# Fitting an antibody to VapD

The target is VapD, an endoribonuclease from Helicobacter pylori. Its sequence: MYAISFDLDTNILKQVYSVSSPNNAYGEVRQILGTLGFQGIQGSVYVNLSVENNLTQVYKAINKLSQIQWFKQAVKDIRAFKVEDWSDFTEIVKSQNLL

The binder is an antibody Fv, starting as: VH: EVQLVESGGGLVQPGRSLRLSCAASGFTSRYYTIHWARQVPGKGLEWVSGIIIILNDAEYADSVKGRFAMSRDNAKNSLYLEMNSLRTEDTALYYCAKEPFGFIAFSSSDMDVWGQGTTVTVSS VL: DIQMTQSPSSLSASVGDRVTITCRASQSVHSFLSWYQQKPGKAPKLLINSASNLPSGVPPWFSGSGSGTDFTLTISSLQPEDFATYYCQQYLDDSDTFGQGTKVEIK

In silico complex, binder last:
């Protein structure tokens, strides 16, 4: 599995995306990555659950995002990494009871 | 100089098969996508299929899924569109076209290279 | 496949006219939209990519605008060589569908 992680500059987003709603940019990126099989797991971290050609989907994602002028201006960094496994422990940590 | 040349068109009966070729030359990189598009005379363009060369990843229009398949011959630097179970509505002028893949594509002047087309006629 | 609908299907105009052509997608394609020009007997030529980017060598009287589902190609002052058919194309997903085309004819 491959994951993509990115960070956007909110001040730049206010200039090039939306003064009033800069965080809507994350929703647009989520929709674009979703067309390629990337699923948001936490913040700006997206995982492709496809067992085949995950690197293919990473290249396609980077190509799409590279075409968006406001994204090019606002991105601080963007990285991809191979993921063997991941788990969501949120419900366990938030639980006030052990079962 | 980047060039694409289509071939393999002709007259064929419904239900039969035909293979189109797209011969590519002058490419300095394997980072590109080849598309097939078709056009009925006097009508609009219809996208048919595309393949990302380095990834060998192909997609098809709904109208041709399961009937058409892309393949390649690296020795000849050629791509093929194999058209099976042909219908009269597949009659068209078929183009192959190049789109650079990845981050290079949208910073270069090589974004639009089309062949001259090859005609496919499907009729009894 | 994402459906692309162009309007109008044809129009007549004179040299020097401002011409606008619209394209509507059946679902959001964000900014992943191209415009092509095709003259009779010729292969299509790319005019605009990324909804509004003008590639090198394309005349400056062409412009594109829009995002999401609604897009516009504008020819600010129609030239004799611009009488052609124009197509939009989405490339958000891998299926790269075209609009039906808009024929721009001499008045």
């Amino acid at each position: 599995m491959y994951a993509i992680s990115f960070d956007l500059d909110t001040n730049i987003l206010k200039q090039v995306y939306s003064v009033s709603s800069p965080n809507n940019a994350y929703g647009e990126v989520r929709q674009i990555l979703g067309t390629l099989g990337f699923q948001g797991i936490q913040g700006s971290v997206y995982v492709n659950l496809s067992v085949e050609n995950n690197l293919t989907q990473v290249y396609k994602a980077i190509n799409k995002l590279s075409q968006i002028q406001w994204f090019k201006q606002a991105v601080k960094d963007i990285r991809a990494f191979k993921v063997e496994d991941w788990s969501d422990f949120t419900e366990i940590v938030k639980s006030q009871n052990l079962l | 100089e980047v060039q694409l040349v289509e071939s393999g068109g002709g007259l064929v009966q419904p239900g039969r098969s035909l293979r189109l070729s797209c011969a590519a030359s002058g490419f300095t990189s394997r980072y590109y996508t080849i598309h097939w598009a078709r056009q009925v005379p006097g009508k609009g363009l219809e996208w048919v299929s595309g393949i990302i060369i380095i990834l060998n990843d192909a997609e098809y229009a709904d109208s041709v899924k399961g009937r058409f398949a892309m393949s390649r011959d690296n020795a000849k630097n050629s791509l093929y569109l194999e058209m099976n179970s042909l219908r009269t509505e597949d009659t068209a002028l078929y183009y192959c076209a190049k789109e650079p893949f990845g981050f290079i594509a949208f910073s270069s002047s090589d974004m639009d290279v089309w062949g001259q087309g090859t005609t496919v006629t499907v009729s009894s | 496949d994402i459906q692309m609908t162009q309007s109008p299907s044809s129009l007549s105009a004179s040299v020097g006219d401002r011409v606008t052509i619209t394209c509507r997608a059946s679902q959001s394609v964000h900014s992943f939209l191209s415009w092509y020009q095709q003259k009779p007997g010729k292969a299509p030529k790319l005019l605009i990519n990324s909804a509004s980017n003008l590639p090198s060598g394309v005349p400056p009287w062409f412009s594109g605008s829009g995002s999401g589902t609604d897009f516009t190609l504008t020819i600010s002052s129609l030239q004799p060589e611009d009488f052609a058919t124009y197509y939009c194309q989405q490339y958000l997903d891998d299926s790269d569908t075209f609009g039906q085309g808009t024929k721009v004819e001499i008045k």

The site is mostly helical, spanning target residues E28 to L36 and L55 to K72, with I68 in a loop. Binder residues carry HC (heavy chain) or LC (light chain), and unprefixed residues are the target's. Numbering is sequential along each chain.

Nothing here is measured: all structures and effects on binding are computed. Each mutant is made from, and compared with, the baseline, the best design so far.

## Aromatic contacts along the helices

Q: What happens with HC F103→Y and LC F32→S?

A: The pair is predicted to be very harmful. In the baseline, HC F103 rests on Y59 and I62, and LC F32 lies against I32, K64, Q67 and I68. The mutant cannot be placed reliably, perhaps because both greasy contacts become more polar.

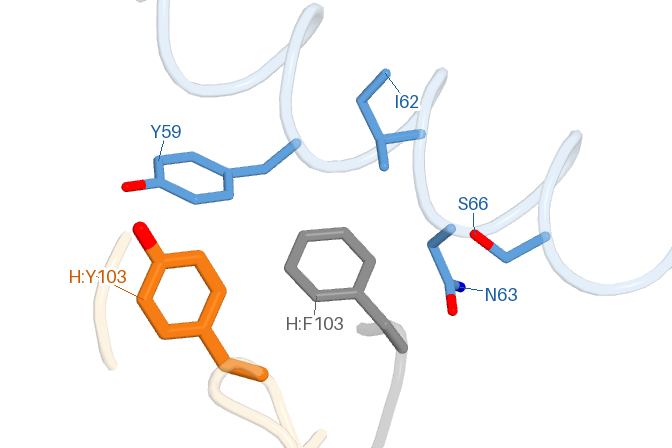
HC F103→Y overlaid on the baseline pose near Y59, I62, N63 and S66, with the old side chain gray, the new one orange and target residues blue. These views use one predicted model apiece and draw its polar contacts as dashes; the text goes by what most predictions agree on, which may be fewer bonds.

Q: What about HC I52→D, HC F106→Y and LC S50→F?

A: The calculation strongly disfavors them. HC I52 leans on K60, HC F106 on Q67, and LC S50 grazes Q67. With no dependable structure for the mutant, the cause is unclear.

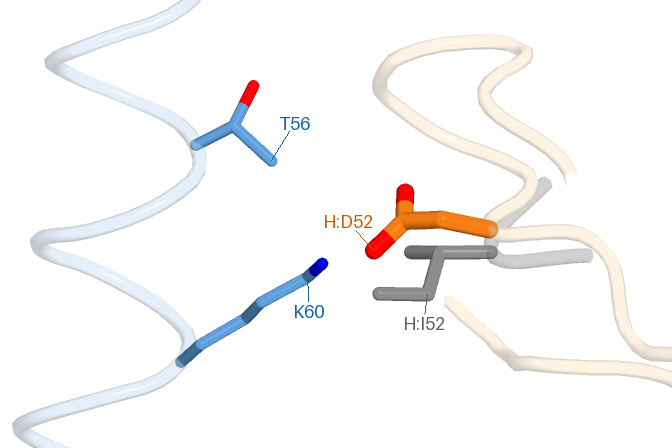
HC I52→D overlaid on the baseline pose near T56 and K60.

Q: How do HC F101→V and LC S50→N fare?

A: They are predicted to be harmless, and the baseline stays. The smaller valine gives up the ring's contact with Y59, while asparagine moves from grazing Q67 to hydrogen bonding with its backbone. Loss and gain may cancel.

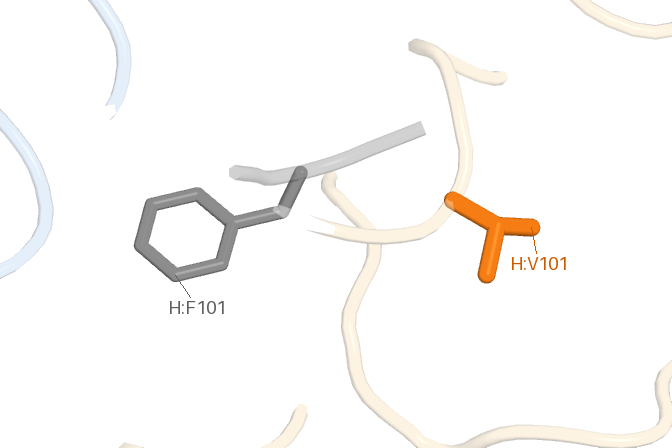
HC F101→V, with the baseline overlaid on the mutant's pose and no target residue close enough to draw.

Q: What do HC F106→P and LC Y91→D do?

A: This mutant is favored and becomes the baseline. Both positions let go of Q67, though LC D91 keeps the backbone hydrogen bond to K64. Lost contacts do not explain a gain, but an acid may suit the nearby lysine.

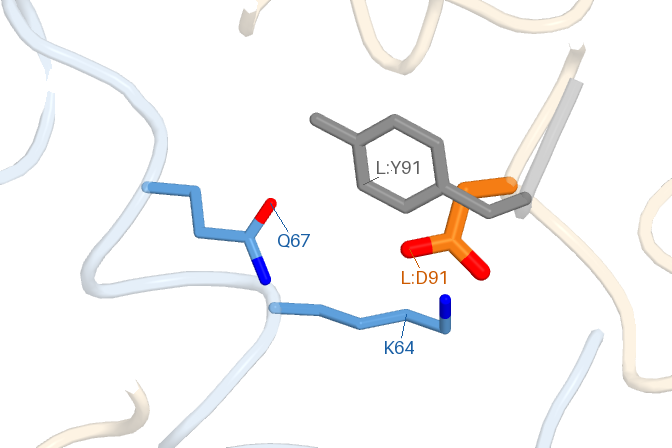
LC Y91→D beside K64 and Q67.

Q: And HC G102→P, LC F32→K and LC D94→F?

A: A very harmful effect is predicted, with no reliable placement. Proline restricts the backbone beside N63, lysine replaces the ring next to the like-charged K64, and phenylalanine cannot keep LC D94's salt bridge to K60. Any could be responsible.

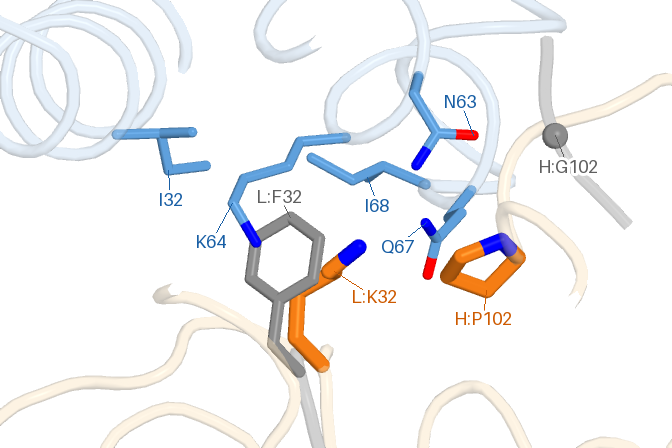
LC F32→K and HC G102→P overlaid on the baseline pose near I32, N63, K64, Q67 and I68.

## CDR-L3 and its neighbors

Q: What follows from HC I52→L, HC F101→L and LC D93→I?

A: The trio is predicted to be helpful and is carried forward. HC L52 leaves K60 to brush Y59, HC L101 settles against N63 where the ring only grazed it, and LC I93 just reaches T35. Some contacts with I62, E28 and K64 fade, but LC D91 gains a salt bridge to K64, which may contribute.

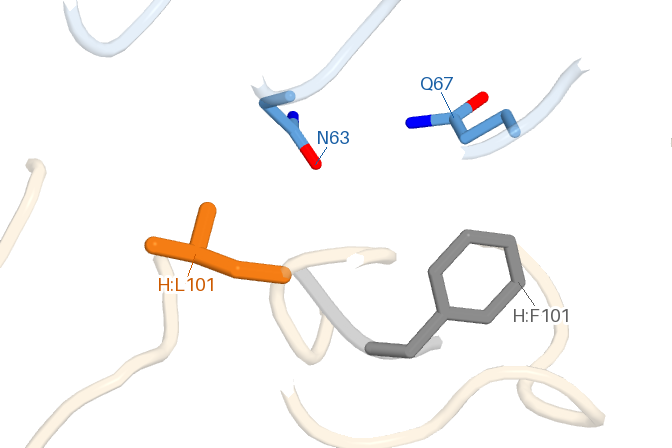
HC F101→L beside N63 and Q67.

Q: How about HC G102→R, LC F32→W and LC L92→F?

A: They are disfavored. Arginine keeps the backbone bond to N63 and adds contact with Q67. LC F92 still touches T35, adding I32 and a backbone bond to K64, while LC W32 loses I32. The enlarged rings may compete for space.

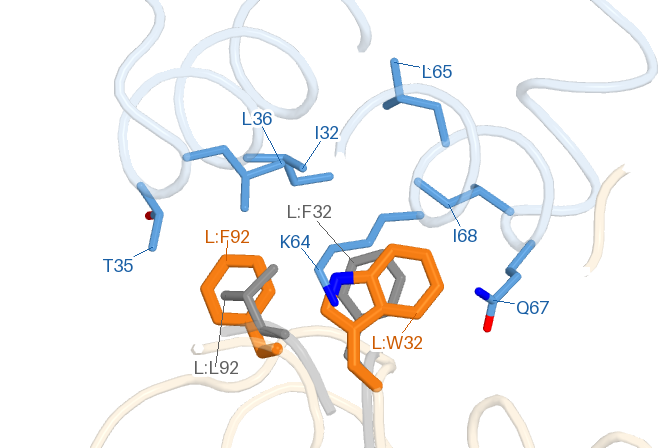
LC F32→W and LC L92→F near I32, T35, K64, Q67 and I68.

Q: What comes of HC D57→P and LC D91→L?

A: The mutant is predicted to be harmful. Proline abandons T56 and the salt bridge to K60. Leucine retains the backbone bond to K64 but cannot pair with its charge. Removing acids from both lysines together is a plausible cause.

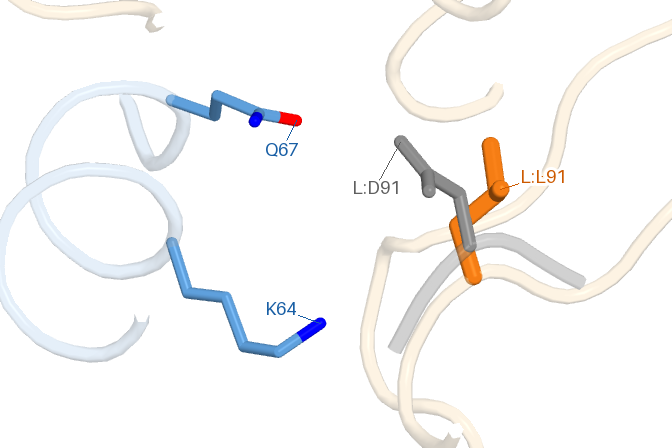
LC D91→L beside K64 and Q67.

Q: What does HC D110→V do alongside LC L92→F?

A: The calculation disfavors this pair. Neither residue at HC 110 engages the target. LC F92 again adds I32 and the backbone bond to K64, but LC D91's salt bridge disappears. Extra contact evidently need not mean a better fit.

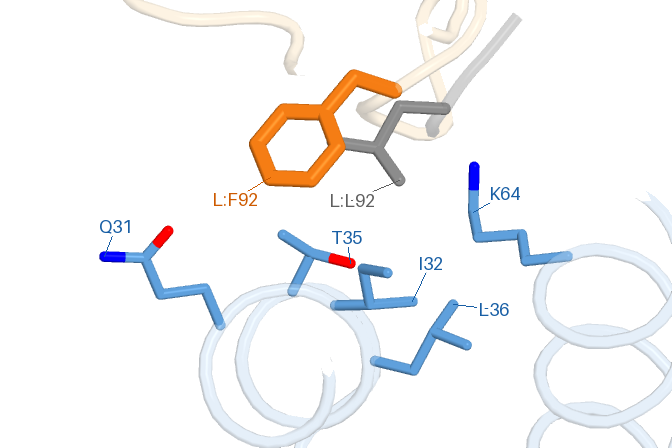
LC L92→F near I32, T35, L36 and K64.

Q: What is the effect of LC S50→N and LC L92→R?

A: It is predicted to be very harmful. The new side chains hydrogen bond to the backbones of Q67 and T35, respectively, yet LC F32 loses Q67 and I68, and LC D94 loses its bridge to K60. The asparagine appeared earlier in a harmless pair, so suspicion falls on the positive charge near K64.

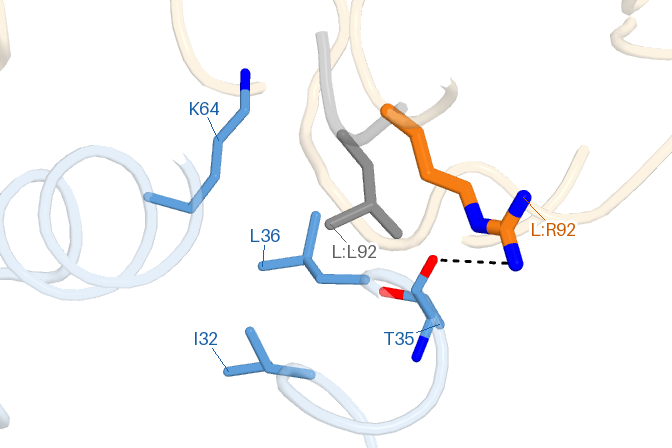
LC L92→R near I32, T35, L36 and K64.

## The HC loops along T56 to K72

Q: How does the calculation treat HC G102→D and HC P106→V?

A: It finds them harmless, leaving the baseline unchanged. Aspartate loses the backbone bond to N63, and valine drops proline's faint contact with K72. LC D91's salt bridge also goes, but HC L101 shifts from N63 to Q67 and HC F103 regains I62, perhaps compensating.

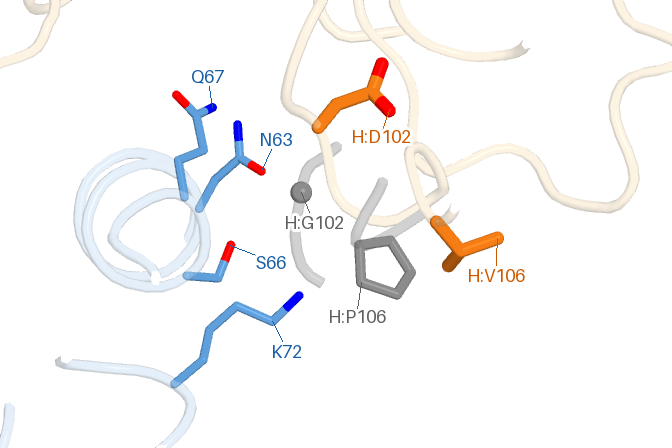
HC G102→D and HC P106→V near N63, S66, Q67 and K72.

Q: What about HC F103→L, LC F32→Y and LC I93→P?

A: They are strongly disfavored, and no trustworthy complex emerges. The mutations alter the ring on Y59, the ring between I32 and I68, and a light touch on T35. Leucine may fill less space, or proline may distort its loop.

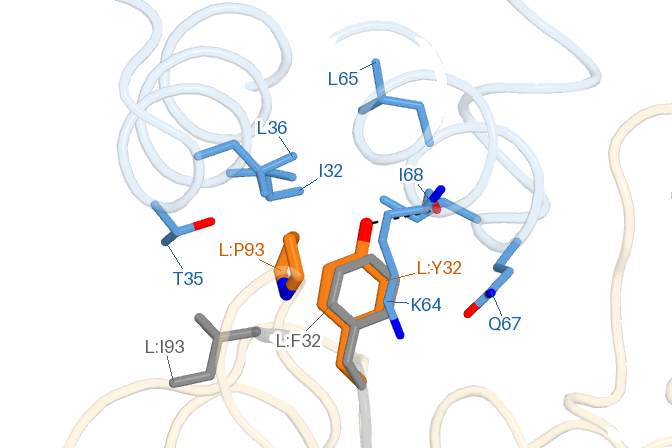
LC F32→Y and LC I93→P overlaid on the baseline pose near I32, T35, K64, Q67 and I68.

Q: What happens with HC L55→Y and HC D57→I?

A: The predicted effect is neutral, so neither is kept. Tyrosine holds Y59 but loses T56, while isoleucine holds T56 but forfeits the salt bridge to K60. That bridge seems dispensable here, possibly because other acids serve the lysine.

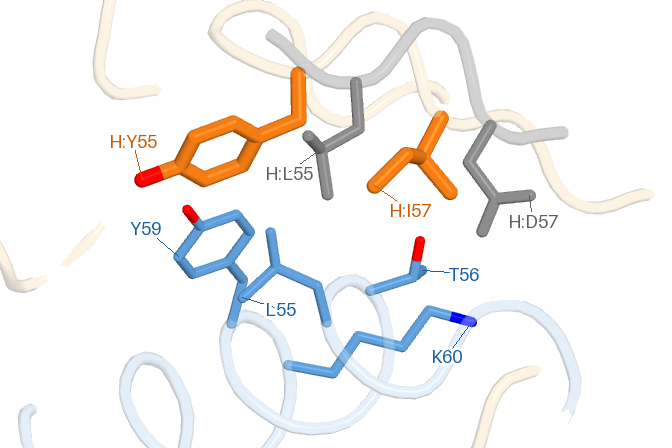
HC D57→I and HC L55→Y near L55, T56, Y59 and K60.

Q: And HC L55→Y and HC D57→I together with HC E59→G?

A: This combination is predicted to be harmful. Glycine removes another salt bridge to K60, HC I57 moves to Y59, and HC G102 loses its bond to N63. Only HC E59→G separates this mutant from the previous one, so the glutamate appears to matter, at least once HC D57 is gone.

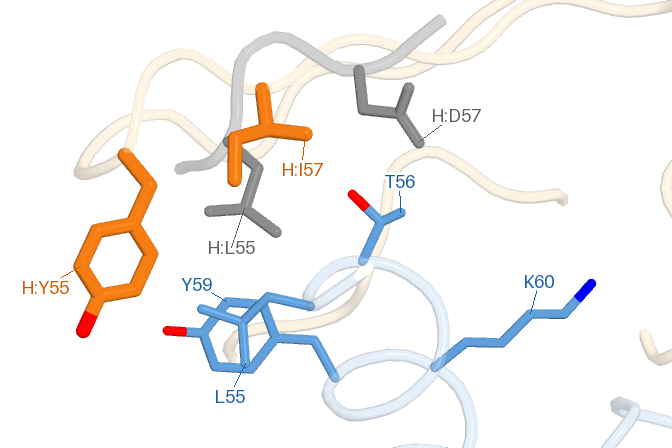
HC D57→I and HC L55→Y near L55, T56, Y59 and K60.

## Around K64, Q67 and I68

Q: How do LC F32→Y and LC D94→R fare?

A: The calculation disfavors them. Tyrosine preserves the ring's contacts and adds a hydrogen bond to K64's backbone. Arginine leaves K60, and LC D91's bridge to K64 also breaks. Charge repulsion is a likely explanation, though it is not isolated.

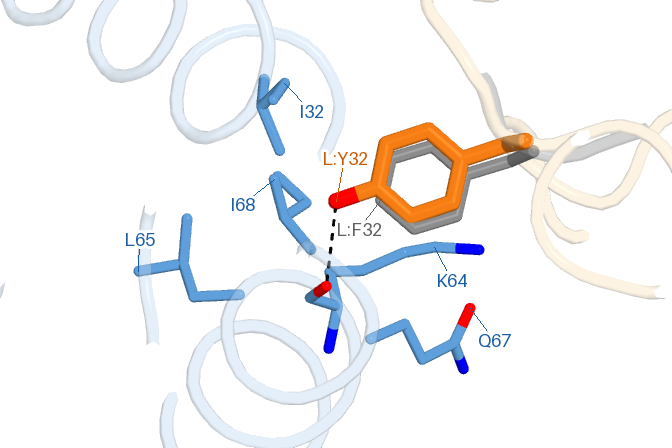
LC F32→Y near I32, K64, Q67 and I68.

Q: What do HC T33→I and HC G102→A bring?

A: They are predicted to be helpful, giving a new baseline. HC 33 stays clear of the target. Alanine keeps the backbone bond to N63, and its methyl seems to fill a small gap by S66 and Q67. HC E99 also bonds to N63, and HC F103 recovers I62.

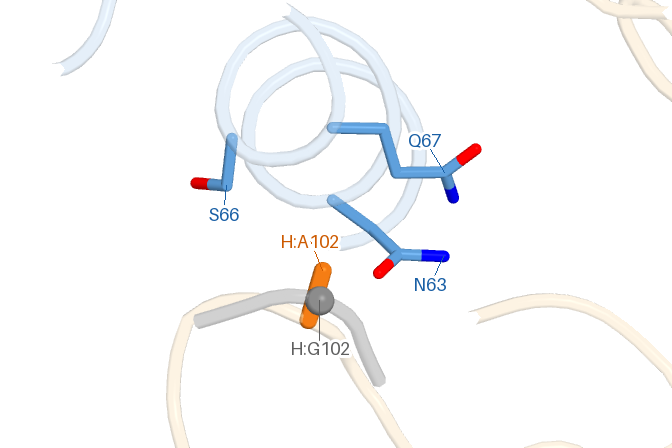
HC G102→A beside N63, S66 and Q67.

Q: What results from HC I104→V, LC S31→I and LC D96→Y?

A: This mutant is favored and replaces the baseline. Of these positions, only LC 31 gains a target contact, with isoleucine meeting I68 in a natural hydrophobic pairing. LC H30 also trades Q31 for a hydrogen bond to E28. The other mutations could help indirectly.

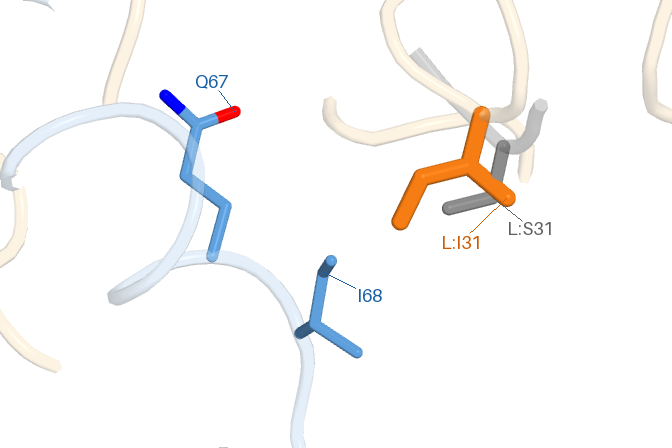
LC S31→I beside Q67 and I68.

## What VapD asks of a binder

That mutant is the best overall, strongly favored over the start, and its interface is modelled with confidence. Its sequence: VH: EVQLVESGGGLVQPGRSLRLSCAASGFTSRYYIIHWARQVPGKGLEWVSGILIILNDAEYADSVKGRFAMSRDNAKNSLYLEMNSLRTEDTALYYCAKEPLAFVAPSSSDMDVWGQGTTVTVSS VL: DIQMTQSPSSLSASVGDRVTITCRASQSVHIFLSWYQQKPGKAPKLLINSASNLPSGVPPWFSGSGSGTDFTLTISSLQPEDFATYYCQQDLIDSYTFGQGTKVEIK

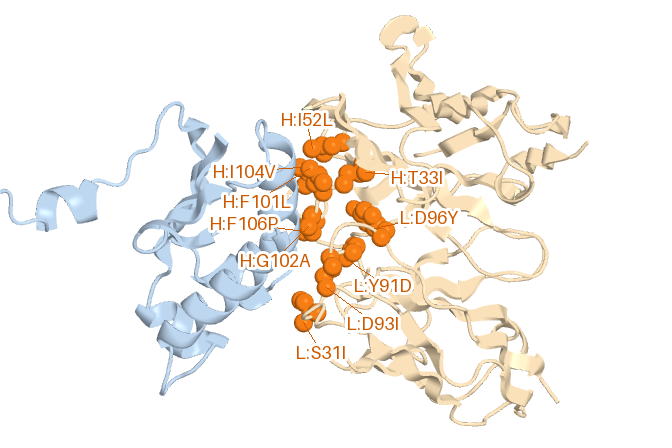
The final complex, with the target pale blue, the binder pale orange and side chains that differ from the start as orange spheres.

The predictions favor hydrophobic cover on two patches. HC F103 spans Y59 and I62, with HC Y31, HC L52, HC I54 and HC L55 also around Y59. LC F32 lies between I32 and I68, supported by LC I31 at I68 and LC L92 at T35 and L36.

Between the patches, they favor acids facing the lysines, notably HC E59 at K60 and LC D91 at K64. They also favor leucine at HC 101 against N63, and a small alanine at HC 102 whose backbone bonds to that same residue.

Mutants that replace HC F103 or LC F32, enlarge LC L92, or add positive charge near the lysines are all disfavored. These changes always come with others, so each is a caution rather than a firm rule.